Scientist: The target is a YdhG-like domain-containing protein from Campylobacterota, possibly a single domain of it: MQFDKDMNSNQAELFLEVRDFIILQIEKQGLHVKEKFSENITSYFSEEYQSGFCYLITKDDYVHIGWFRGAKFYDKIDLLFGKGKTIRGQKVTILDEIQKEAISFYIKQTEILLIENDKIQKTKQLLKGK

The starting antibody Fv, numbered sequentially along each chain, is: VH: EVKLEESGGGLVQPGGSMKLSCAASGFTVGDHFTDWVRQSPEKGLEWVAEIQPKSNNDAIHYAESVKGRFTVSRDDSKSSVYLQMNSLRAEDTGIYYCSGDEYKYWGQGTLVTVSA VL: QVVLTQSPGIMSASPGEKVTITCSASSSIIGVYWFQQKPGTSPKLWIYSMPLFTSGVPARFRGSGSGTSYSLTISRMEAEDAATYYCQQDDEESYTFGGGTKLEIK

Colleague: All structures and binding effects here are computational predictions rather than experimental measurements.

Scientist: What does L:L52Q do, in the light chain's CDR-L2?

Colleague: It ranks lower than the starting design, which remains the incumbent. Leucine rests against target R69 and T86, whereas the glutamine version cannot be placed reliably. A nonpolar side chain may suit the carbon-rich parts of those residues better, but there are no new contacts to confirm that.

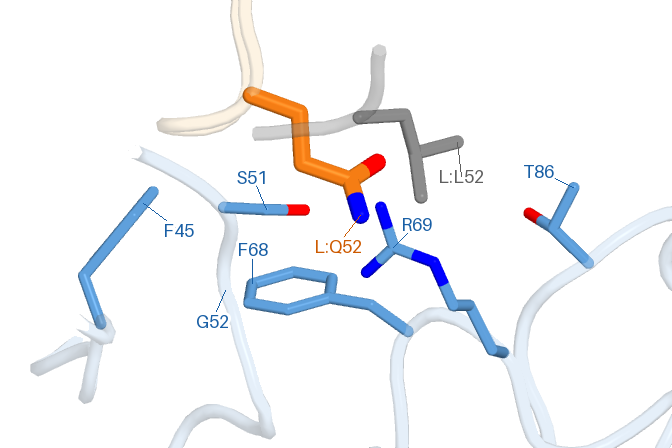
L:L52Q near target F45, R69 and T86, with the old side chain gray, the new one orange and target residues blue. The close-ups each come from a single predicted structure, whose polar contacts are dashed; the discussion ignores those that don't recur across predictions.

Scientist: And L:I29S, in CDR-L1?

Colleague: That is a large predicted loss. Isoleucine hydrogen-bonds to target N40 through the backbone, and with serine the binding arrangement becomes uncertain. Serine has the same backbone, so I suspect the hydrophobic side chain helps hold the loop in position.

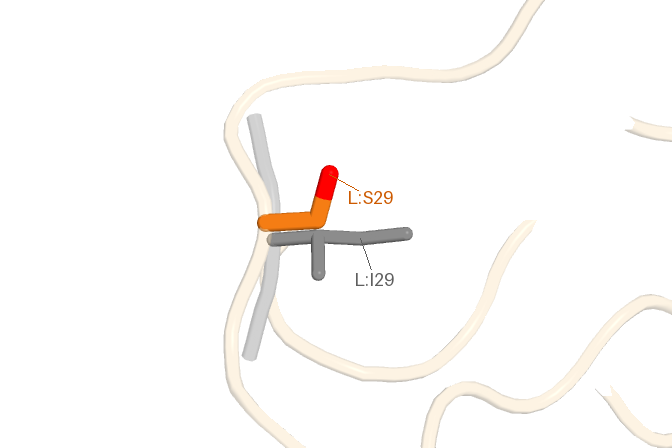
L:I29S, with no target residue near enough to draw.

Scientist: How about H:D101F, in the heavy chain's CDR-H3?

Colleague: The predicted effect is negative. Aspartate forms a salt bridge with target K72, while phenylalanine finds no lasting partner. L:M50 gains contact with target I87, but H:K104 comes close to the similarly charged target K124. Losing the charge pair is a likely cost.

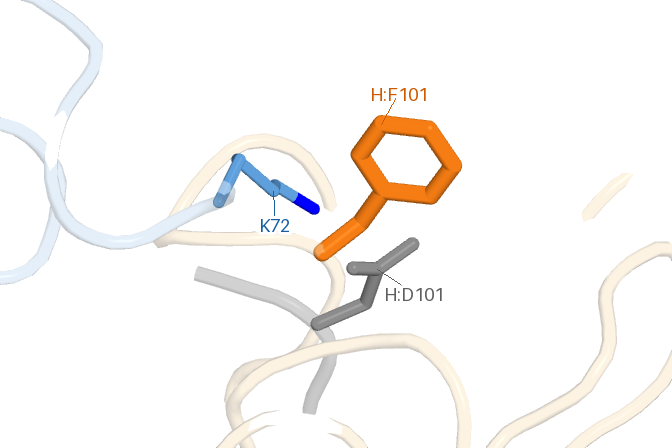
H:D101F with target K72.

Scientist: What happens with L:D90T, in CDR-L3?

Colleague: It ranks higher and becomes the incumbent. Aspartate touches target G84 and hydrogen-bonds to T86 and the K85 backbone. Threonine instead lies against K85, with a hydrogen bond between their backbones. Elsewhere, H:E102 reaches target T86 and L:S55 engages target Q121, while H:H61 leaves target K83. Target K85 already has acidic partners in H:D35 and H:E50, so a compact neutral neighbor may serve better than another charge.

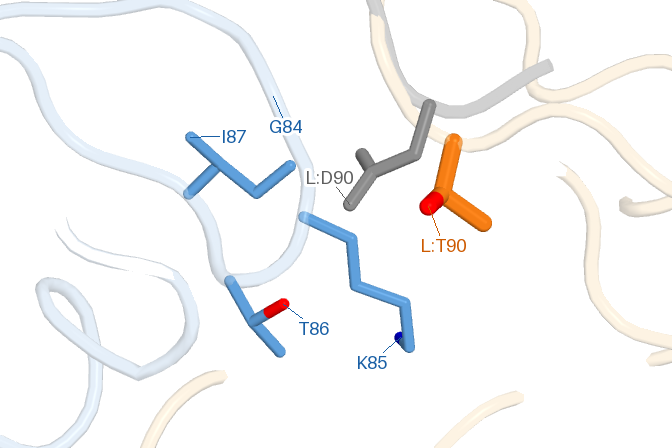
L:D90T beside target G84, K85, T86 and I87.

Scientist: On that background, what about L:G31L, in CDR-L1?

Colleague: It brings a predicted gain, and the new incumbent carries both L:D90T and L:G31L. Glycine has no consistent contact, and leucine only grazes target I87. More changes in CDR-L2: L:M50 meets target F45, and L:L52 gains backbone hydrogen bonds to target S51 and R69. Meanwhile L:P51 loses target F68, and L:S55 loses its firm contact with target Q121. The benefit may be indirect, with the added bulk settling the neighboring loop.

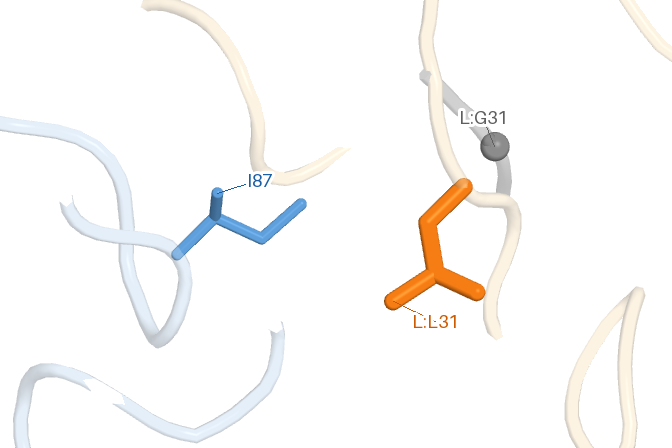
L:G31L with target I87.

Scientist: What does the nearby swap L:Y33L do?

Colleague: The ranking is about level, so the incumbent stays. Tyrosine brushes target T86, and leucine makes no regular contact. H:E102 also loses T86, while L:Y95 gains a hydrogen bond to the target K85 backbone. The aromatic ring seems dispensable.

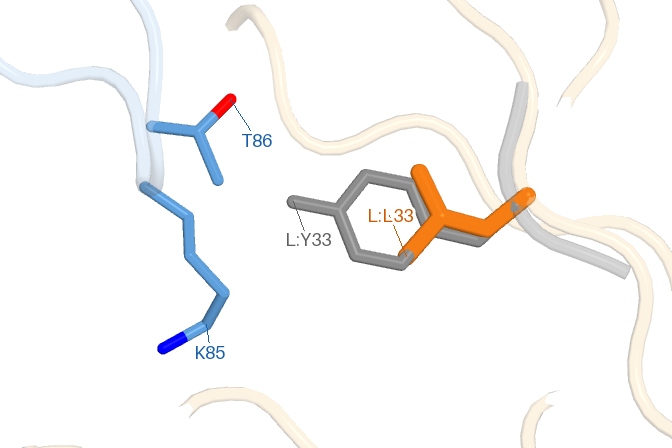
L:Y33L near target K85 and T86.

Scientist: And L:S55Y, in CDR-L2?

Colleague: There is no clear predicted change. Serine and tyrosine both just skim target Q121, so the larger ring finds little to use. The bond from L:Y95 to the target K85 backbone appears again.

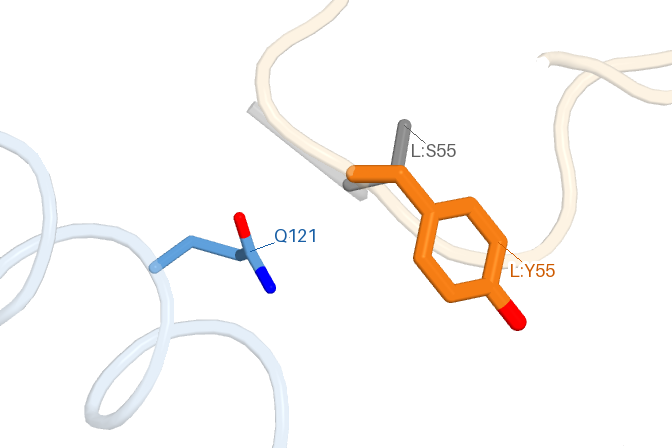
L:S55Y with target Q121.

Scientist: What about alanine there, L:S55A?

Colleague: The predicted effect is neutral. Alanine keeps the faint touch on target Q121, and the same L:Y95 bond shows up. Serine's hydroxyl apparently contributes little in the incumbent.

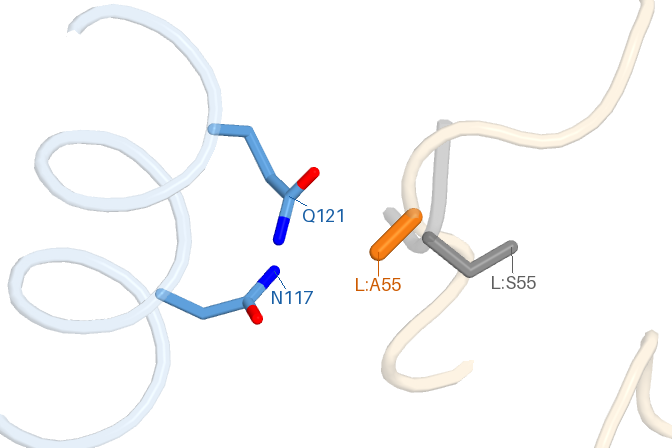
L:S55A near target N117 and Q121.

Scientist: And an amide, L:S55N?

Colleague: It ranks about the same. Asparagine is just as marginal against target Q121, although neighboring L:T54 gains a hydrogen bond to target N117. None of these three swaps is carried forward.

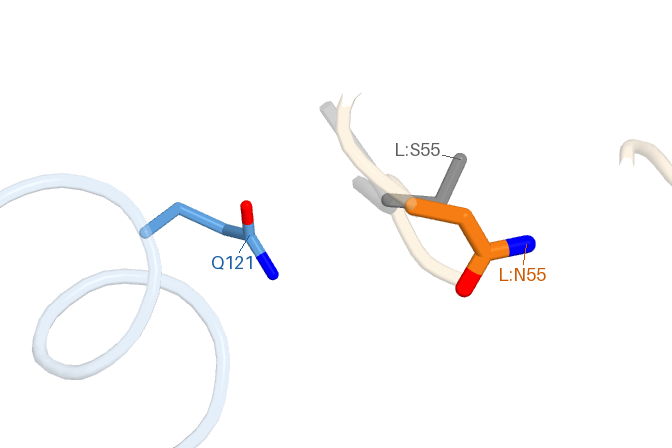
L:S55N with target Q121.

Scientist: How does H:N56G fare, in CDR-H2?

Colleague: Neither a gain nor a loss is predicted, and the incumbent holds. Asparagine lightly touches target A71 and R88, and glycine gives that up, suggesting those contacts matter little. L:Y95 again bonds to the target K85 backbone, a feature that keeps appearing without lifting the ranking.

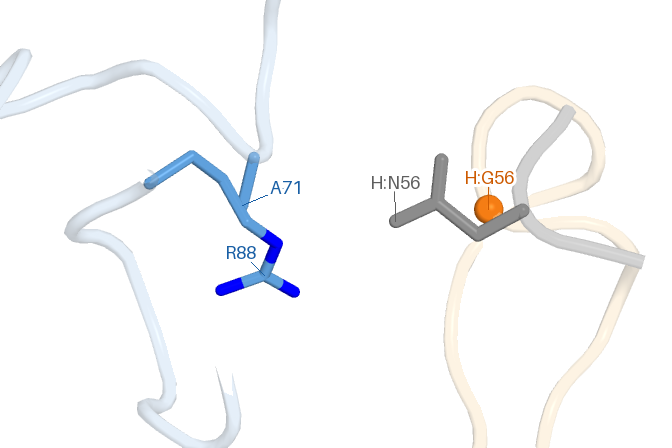
H:N56G near target A71 and R88.

Scientist: What about changing that CDR-L3 tyrosine itself, with L:Y95D?

Colleague: This round gives a predicted loss. Tyrosine lies along target K85 and hydrogen-bonds to the target K83 backbone, while aspartate forms a salt bridge with K85. H:E102 and L:E93 gain contacts with K85 and K83, respectively. However, the backbone bonds from L:T90 to K85 and from L:T54 to target N117 disappear, as does H:F33's contact with target A71. Another acid around this lysine seems a poor trade for the ring and those bonds.

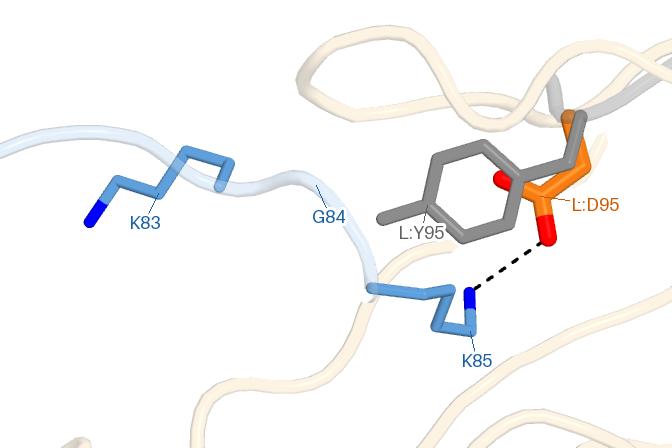
L:Y95D beside target K83, G84 and K85.

Scientist: Back in CDR-L1, what does L:I29L do?

Colleague: Its ranking is essentially unchanged, so isoleucine stays. Leucine preserves the backbone hydrogen bond to target N40, though L:F53 loses contact with target L114. Taken with the serine round, this suggests that hydrophobic bulk matters here more than exact branching.

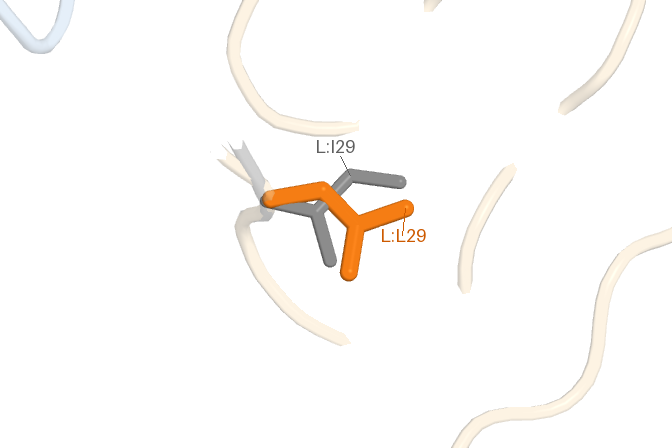
L:I29L, with no target residue within drawing range.

Scientist: And H:Y103R, in CDR-H3?

Colleague: It ranks lower than the incumbent. Both side chains lie against target K85, but arginine brings a positive charge next to that lysine. L:T90 loses its backbone bond to K85, while L:Y33 gains contact with target T86 and L:E93 forms a salt bridge with target K83. I infer that a neutral ring suits the lysine's surroundings better.

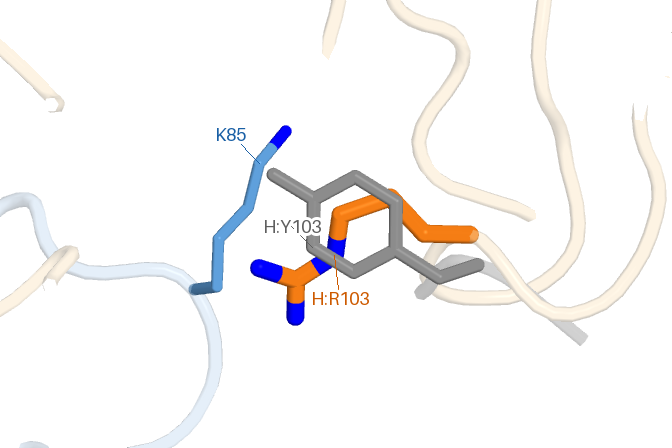
H:Y103R with target K85.

Scientist: What happens with L:L52D, in CDR-L2?

Colleague: Its predicted effect is negative. In the incumbent, leucine nestles against target F68 and R69 and makes backbone hydrogen bonds to target S51 and R69. Aspartate offers a hydrogen bond to S51 and a salt bridge with R69. But L:P51 loses its backbone bond to target G52, and L:F53 loses target R69 and L114. Both polar replacements fare worse, so nonpolar packing probably helps seat this loop.

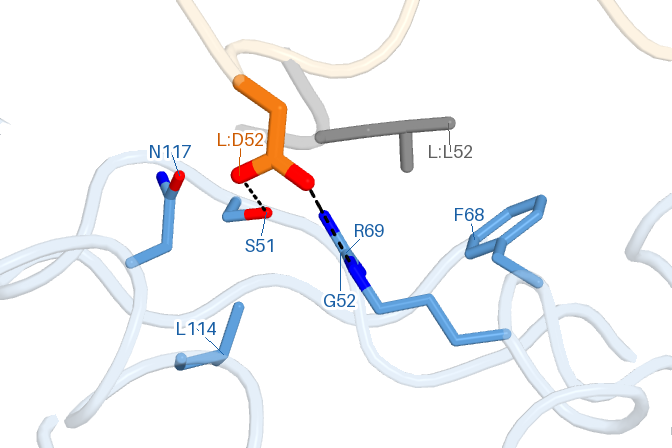
L:L52D among target S51, G52, F68, R69, L114 and N117.

Scientist: And L:S55P?

Colleague: The result is a predicted loss. Proline trades serine's slight touch on target Q121 for contact with target I120 and K124. However, L:L52 loses its backbone bond to target R69, and L:F53 loses target L114. Since tyrosine, alanine and asparagine are tolerated, proline's constrained backbone may be distorting the loop.

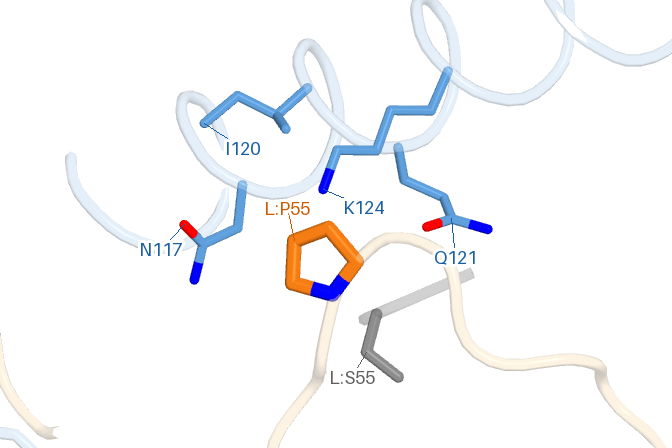
L:S55P near target N117, I120, Q121 and K124.

Scientist: Which design comes out on top overall?

Colleague: The one carrying L:D90T and L:G31L. It ranks far higher than the start and has a confidently predicted interface. Its sequence is: VH: EVKLEESGGGLVQPGGSMKLSCAASGFTVGDHFTDWVRQSPEKGLEWVAEIQPKSNNDAIHYAESVKGRFTVSRDDSKSSVYLQMNSLRAEDTGIYYCSGDEYKYWGQGTLVTVSA VL: QVVLTQSPGIMSASPGEKVTITCSASSSIILVYWFQQKPGTSPKLWIYSMPLFTSGVPARFRGSGSGTSYSLTISRMEAEDAATYYCQQTDEESYTFGGGTKLEIK

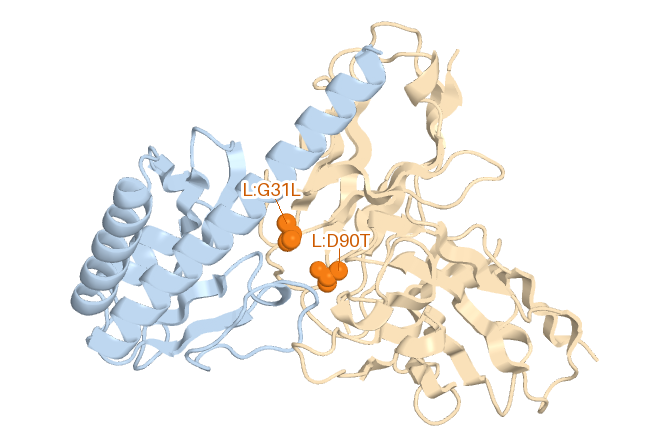
The final complex, with the target pale blue, the binder pale orange and the side chains that differ from the start as orange spheres.

Scientist: So what does this target want from a binder?

Colleague: The predictions favor surrounding target K85 with the acids H:D35 and H:E50, the aromatic rings of H:F33, H:Y103 and L:Y95, and a compact neutral threonine at L:90. Target K72 pairs with the acids H:D101 and H:E102. Of these, H:D35, H:E50, H:F33 and H:E102 are never swapped, so their importance is inferred from contacts alone.

On the light chain, the predictions favor hydrophobic bulk at L:29 and leucine over glycine at L:31, flanking L:I30, which rests against target I41, Y55 and I87. CDR-L2 presents nonpolar residues from L:M50 to L:F53 to target F45, F68, R69 and L114, with backbone hydrogen bonds to target S51, G52, R69 and N117. L:33, L:55 and H:56 look more tolerant.

They disfavor serine at L:29, polar replacements at L:52, proline at L:55, removing the acid at H:101, and trading the tyrosines around target K85 for charged residues. A new salt bridge can still come with a predicted loss when packing and backbone hydrogen bonds give way around it.